Interviewer: The target is the RQC P-site tRNA stabilizing factor from Eubacteriales.

Its sequence is: MIIDGNEGDNMRLDKYLKVSRIIKRRTVAKEACEGGRVSINDKIAKPSTDVKEGDIIEITFATRKLKARIINIAEHVRKENAKEMYEILEGVEDRE

The starting minibinder is: EEEEEEGFYDTIKKIDMKELDKFVKLLADVVKKGKVSKKARKKLKKMFKGYSPNAIEFVMEGYAERYAKKYGVDEDDLLDAFDKVYDQ

Predicted structure:
């Protein structure tokens, strides 16, 4: 039996959003998905959608949109390292 | 209670970003004081009466880092204060 698996590479979208701290509360992440605010690879996603490295997440907050590529998937990430789980493609600050 | 709550999606569409900024400013004052007074809670909840609290939080989370920098408070403290205002 060969397990060349990715640990946590098939994580639920709502859990990924929480762990990556894109949406801190899992209940809020679940409602955002159910409200059509979150897409994976240009398709509106369910909270239960499995995500993997390379997937493109798009989130439409009120007037701001975040588009990001998933870099890694891990169940336990320290707060200060959470932003390293994804690469922002659009809708980012900032620079000031 | 037979309240007609705005749905998550409808709340996001209706949120006035200028009102959200005022809301977050008051919330930051709560963070700095270290407690949620009854007066502050009533005022904050009145600003978005009838809106889904989760939808308000979702929008806030999209701007939390910017608001935290703007008002000189910790990002997590803002979100924790929000939860205290809505007893979550």
């Amino acid at each position: 039996m060969i397990i060349d698996g990715n640990e946590g590479d098939n994580m639920r979208l709502d859990k990924y959003l929480k762990v990556s701290r894109i949406i801190k509360r899992r209940t809020v992440a679940k409602e955002a998905c159910e409200g059509g605010r979150v897409s994976i690879n240009d398709k509106i996603a369910k909270p239960s959608t499995d995500v993997k490295e390379g997937d493109i997440i798009e989130i439409t907050f009120a007037t701001r949109k975040l588009k990001a590529r998933i870099i890694n998937i891990a169940e336990h990430v320290r707060k200060e390292n959470a932003k390293e789980m994804y690469e922002i493609l659009e809708g980012v600050e900032d620079r000031e | 209670e037979e309240e007609e709550e705005e749905g998550f999606y409808d709340t996001i569409k209706k949120i006035d970003m200028k009102e959200l900024d005022k809301f977050v400013k008051l919330l930051a004052d709560v963070v700095k004081k270290g407690k949620v007074s009854k007066k502050a809670r009533k005022k904050l909840k009145k600003m978005f009466k009838g809106y889904s609290p989760n939808a308000i939080e979702f929008v806030m989370e999209g701007y939390a880092e910017r608001y935290a920098k703007k008002y000189g408070v910790d990002e997590d403290d803002l979100l924790d204060a929000f939860d205290k205002v809505y007893d979550q």

Designer: Every structure and outcome here is a computed prediction, plausible but untested by experiment.

Interviewer: With the starting binder as the reference, what does E57Q do?

Designer: Predicted binding is about the same. In binder helix 4, glutamine gives up the salt bridge to target R25 but still rests against R25 and V28, so the charge seems dispensable here. The reference stays.

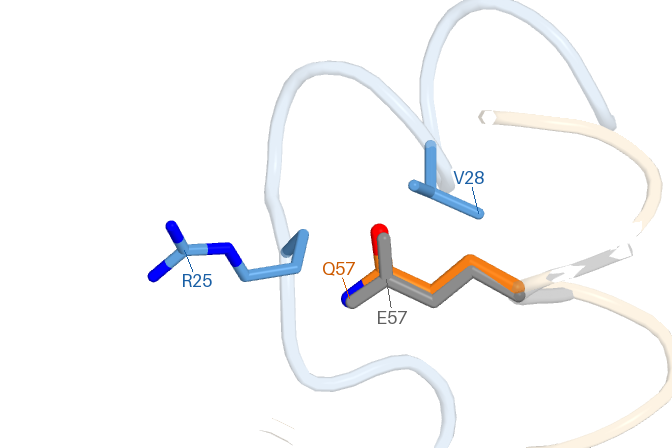
E57Q beside target R25 and V28, with the old side chain gray, the new one orange and target residues blue. Here and below, any dashes link polar atoms that lie close in one sampled model; the text goes by what most predictions agree on, which may be fewer bonds.

Interviewer: What about N54Y+F58M+Y63W?

Designer: This design is predicted to bind much more weakly. In the reference, N54 hydrogen-bonds to target E31, Y63 hydrogen-bonds to target T63 and R64, and F58 covers a largely hydrophobic target patch including I23, V28 and I59. The variant cannot be placed reliably, and no mutation can be singled out.

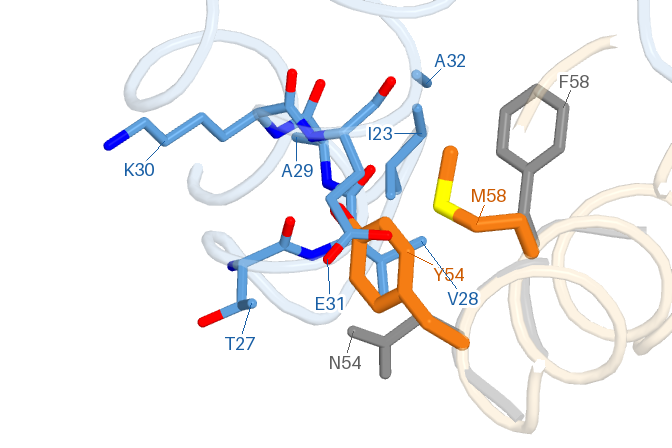
F58M and N54Y overlaid on the reference pose, near target I23, V28 and E31.

Interviewer: And E61F?

Designer: Expected binding hardly changes. This helix 4 position loses its hydrogen bond to the target's K24 backbone, while the ring keeps contact with I23 and K24 and reaches V28. Binder Y63 also loses a hydrogen bond, so extra packing may merely offset polar losses.

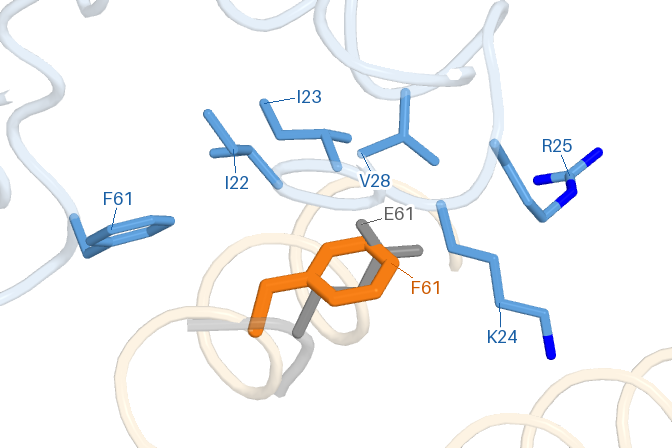
E61F beside target I23, K24 and V28.

Interviewer: How does I12V+E19Q+D83E fare?

Designer: It is predicted to bind about as tightly as the reference. The smaller valine still meets target R37 and A62, and the longer glutamate preserves the salt bridge to target R25. Binder position 19 has no lasting contact either way, and D80 loses its bridge to target K24.

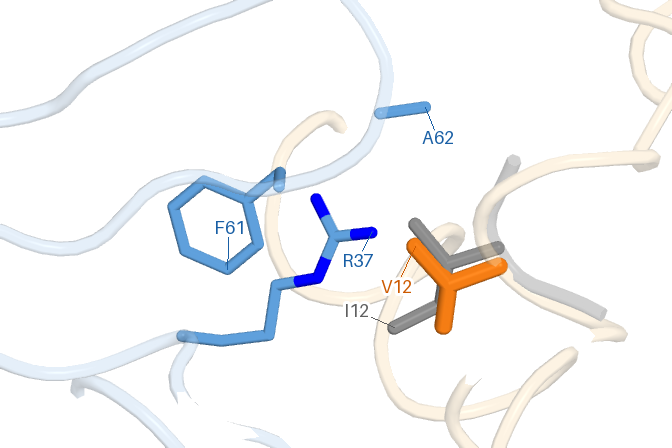
I12V near target R37 and A62.

Interviewer: What happens with K13R+V59K+E61R?

Designer: Weaker binding is predicted. In the reference, K13 grazes target R37, V59 rests on target A62, and E61 lies against target I23 and K24. Added positive charge may suit this basic surface poorly, but the new pose is too uncertain to tell.

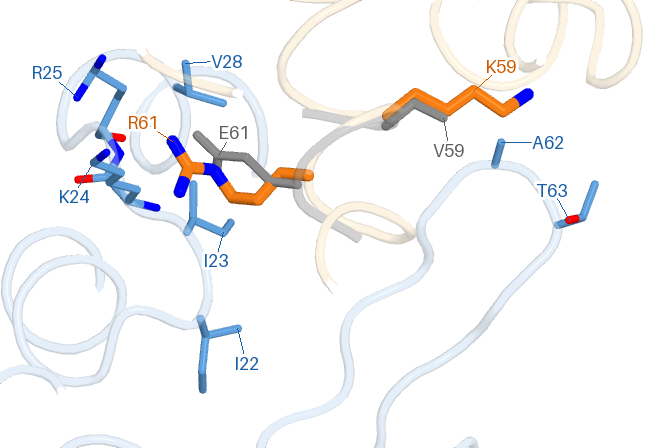
E61R and V59K overlaid on the reference pose, near target K24 and A62.

Interviewer: And N54H?

Designer: Modelled affinity stays level. Histidine reproduces asparagine's packing against target V28 and E31 and its hydrogen bond to E31, so either polar side chain seems to serve.

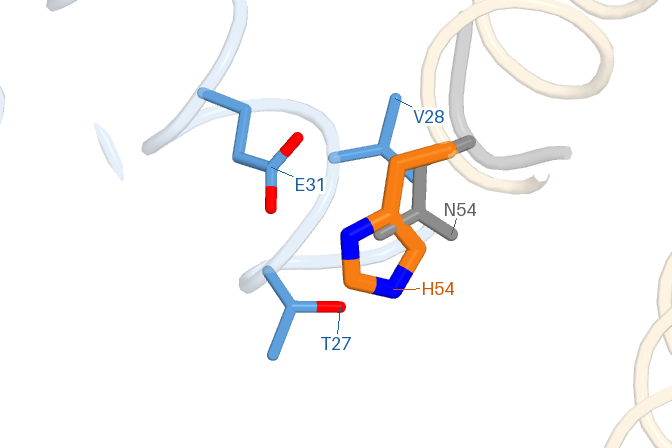
N54H beside target T27, V28 and E31.

Interviewer: What does I12Y+E57D+E65Q do?

Designer: The design is predicted to bind more weakly. It enlarges the helix 1 residue facing target R37 and A62, shortens the acid paired with target R25, and neutralizes the one paired with target K83. Without a dependable pose, the cause remains open.

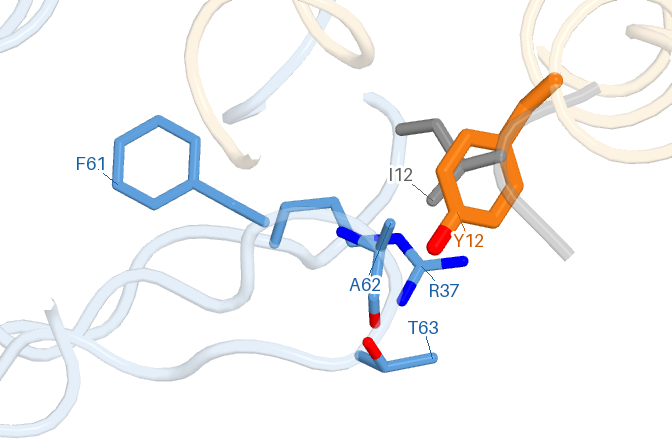
I12Y near target R37, F61 and A62.

Interviewer: How about D80Q?

Designer: There is no appreciable change in predicted binding. The salt bridge from this helix 5 position to target K24 disappears without replacement, suggesting it contributes little. The starting binder is still the reference.

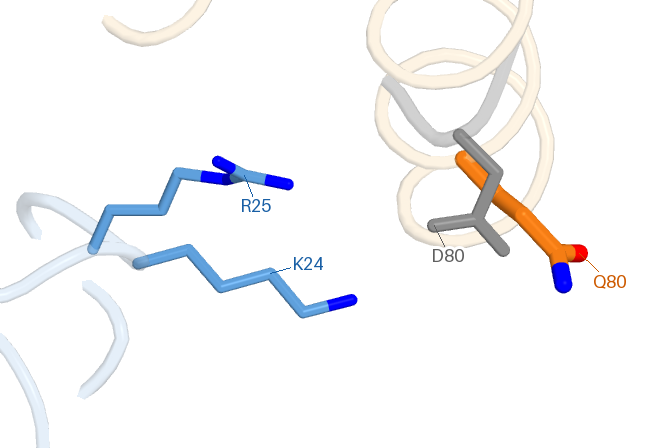
D80Q near target K24 and R25.

Interviewer: And E61S?

Designer: This one is predicted to bind much more tightly and becomes the reference. Glutamate's packing and backbone hydrogen bond go, and serine only brushes target I22, I23, K24 and F61. Meanwhile, binder Q88 gains contact with target R25. A small residue may let helix 4 settle more comfortably than glutamate or phenylalanine does, though the contacts alone don't explain so large a gain.

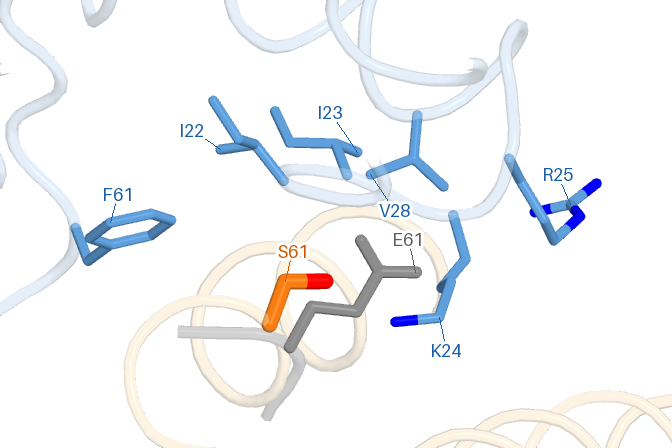
E61S among target I22, I23, K24 and F61.

Interviewer: What does E57D do on that background?

Designer: Predicted binding becomes much weaker. Aspartate keeps the charge and the contact with target V28, but loses both packing and salt bridge with R25. Binder Q88 leaves that arginine too. Since glutamine is tolerated in the starting binder, reach may matter more than charge.

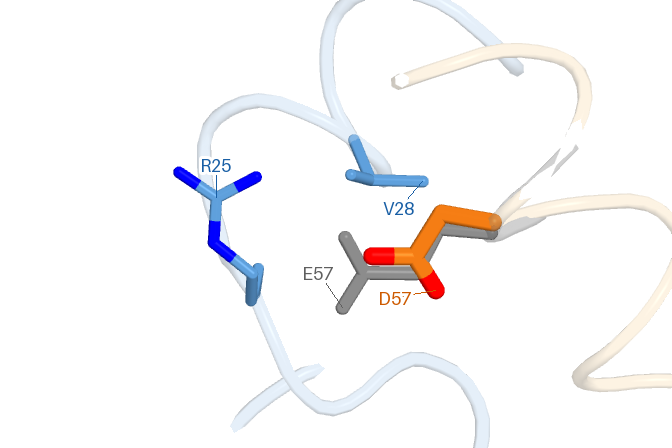
E57D beside target R25 and V28.

Interviewer: What about E57Y+S61M+L79Y?

Designer: It is predicted to bind far more weakly. Y57 touches target R25 and V28 without a salt bridge, M61 presses against target I23 and F61, and Y79 stays on target K24. Binder N54 and Y63 lose hydrogen bonds, so the combined bulk may disturb the fit.

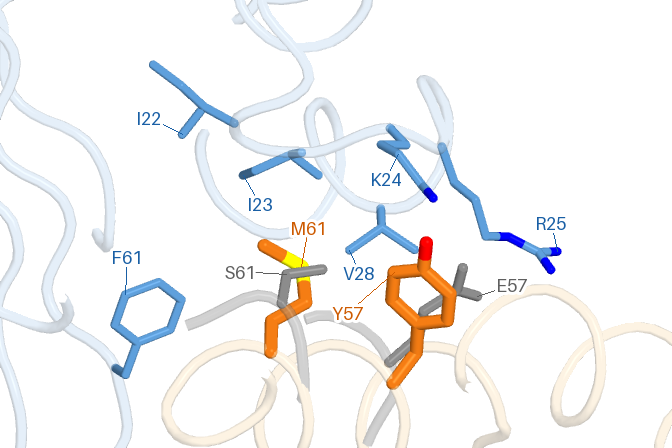
E57Y and S61M near target I23, R25, V28 and F61.

Interviewer: And S61E+Y63N+R66K?

Designer: Much weaker binding is expected. Glutamate regains its bond to the target's K24 backbone, but the short N63 loses tyrosine's hold on target T63 and R64. K66 no longer sits close to the like charge of target R64. Undoing the serine probably hurts, though these mutations aren't separated here.

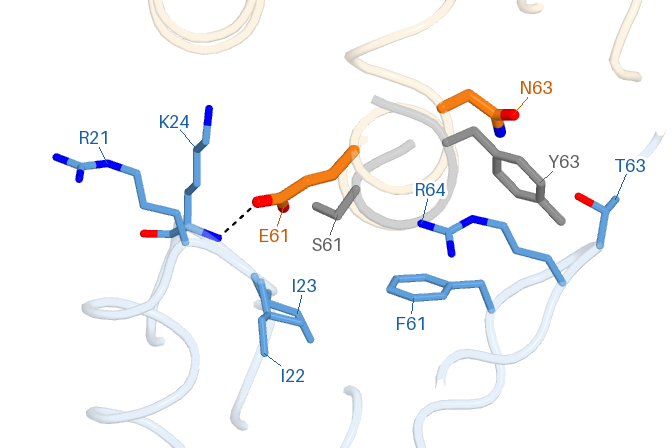
Y63N and S61E near target K24, T63 and R64.

Interviewer: How does S61A+Y63F+R66D compare?

Designer: It is predicted to bind more weakly. A61 makes only glancing contact, and D66 gains a salt bridge to target R64. F63 still leans on that arginine but, lacking a hydroxyl, loses the hydrogen bonds to target T63 and R64. That loss may outweigh the new bridge.

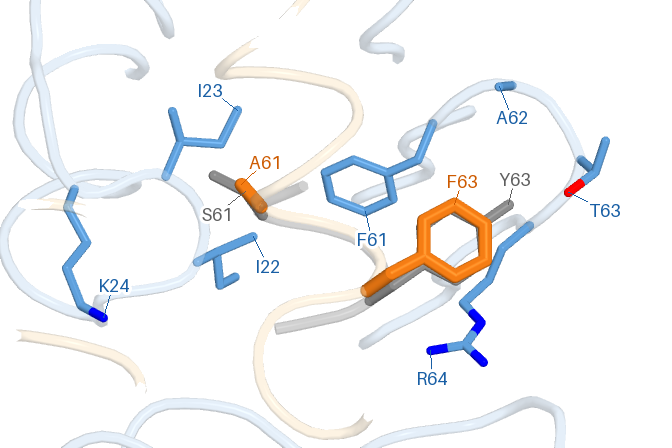
Y63F and S61A near target I22, F61, T63 and R64.

Interviewer: What happens with F8N+G62I+Y63N?

Designer: Computed binding is far weaker. N8 loses the ring's contact with target E31 and A32, and N63 loses tyrosine's hydrogen bonds. I62 trades glycine's backbone bond to target R64 for packing against target I59, F61 and L66. Neighboring contacts rearrange, suggesting the binder shifts. The reference still carries only E61S.

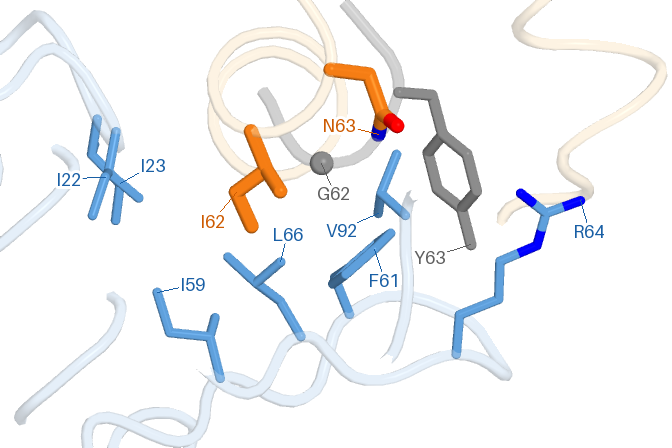
Y63N and G62I near target I59, F61, R64 and L66.

Interviewer: And Y9E+E57D+L79F?

Designer: This design is predicted to bind more tightly, and all three mutations enter the reference. Where Y9 in helix 1 only skims target G35 and R37, glutamate lies against both and forms a salt bridge with R37. F79 keeps leucine's contact with target K24, while D57 again loses target R25. Given how E57D fares alone, the other mutations probably compensate, but their shares are unknown.

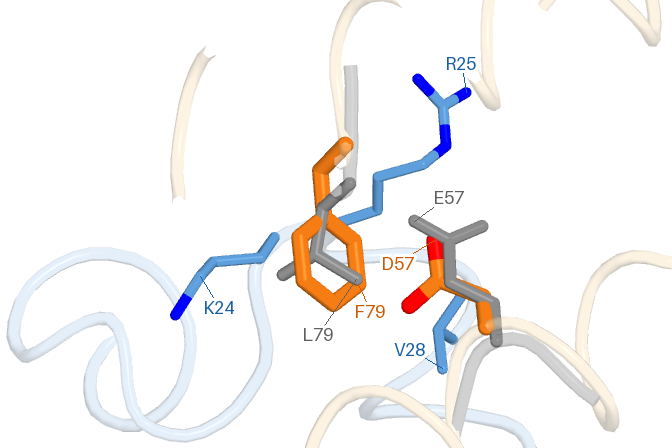
E57D and L79F beside target K24, R25 and V28.

Interviewer: What about I12V+R66E+K69R?

Designer: Predicted binding roughly matches the reference, which stays. E66 turns a like-charge encounter with target R64 into a salt bridge, and position 69 remains without a stable contact. However, V12 loses target A62, F58 loses target V28, and E75 loses its bridge to target K83, perhaps cancelling the gain.

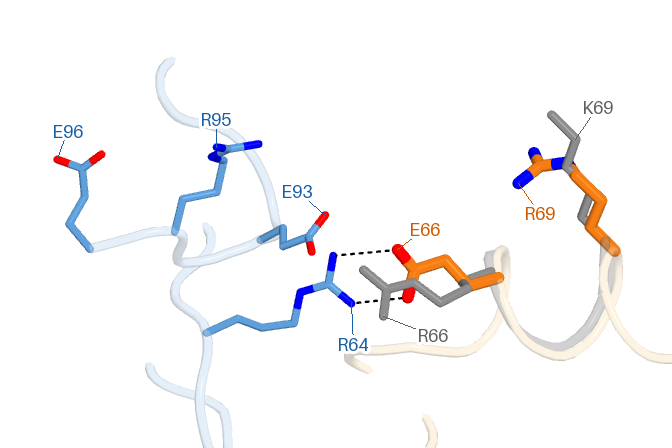
R66E and K69R near target R64 and E93.

Interviewer: And I12V+M17L+R66D?

Designer: It is predicted to bind about equally well, so it isn't carried forward. D66 pairs with target R64, and L17 in helix 2 settles against target T63, which methionine only grazes. Again V12 loses target A62 and F58 loses target V28, so gains and losses may balance.

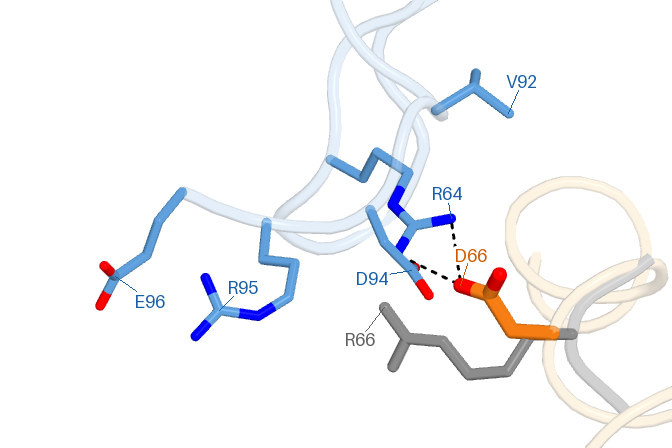
R66D near target R64, V92 and D94.

Interviewer: Which design comes out best overall?

Designer: Y9E+E57D+E61S+L79F, which is predicted to bind much more tightly than the start, with a confidently modelled interface.

Its sequence is: EEEEEEGFEDTIKKIDMKELDKFVKLLADVVKKGKVSKKARKKLKKMFKGYSPNAIDFVMSGYAERYAKKYGVDEDDLFDAFDKVYDQ

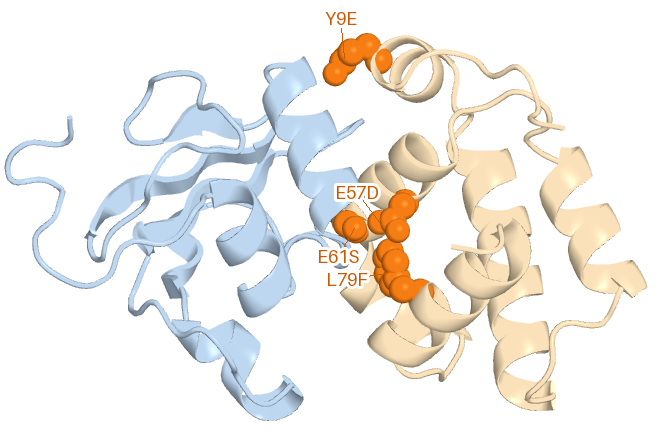
The whole complex, with the target pale blue, the binder pale orange and the side chains of Y9E+E57D+E61S+L79F as orange spheres.

Interviewer: What does this target want from a binder?

Designer: The predictions favor an interface centered on binder helix 4, with aromatic F58 on the hydrophobic patch, a hydrogen-bonding residue at 54, and G62 and Y63 bonding to the target's T63–R64 loop. Small serine at binder position 61 is the clearest single gain. From helix 1, F8 and I12 add hydrophobic packing, while F79 in helix 5 rests on target K24.

Around that core, binder acids meet target bases: E9 with R37, D74 with K79, E65 and E75 with K83, D76 with R21, and D83 with R25. Yet not every salt bridge pays, as binder positions 66 and 80 suggest.

The predictions disfavor restoring bulk at binder position 61 or shortening E57 on its own. Designs that replace F8, F58, G62 or Y63, or add positive charge at 59 and 61, also fare poorly, although that evidence comes only from combined mutations.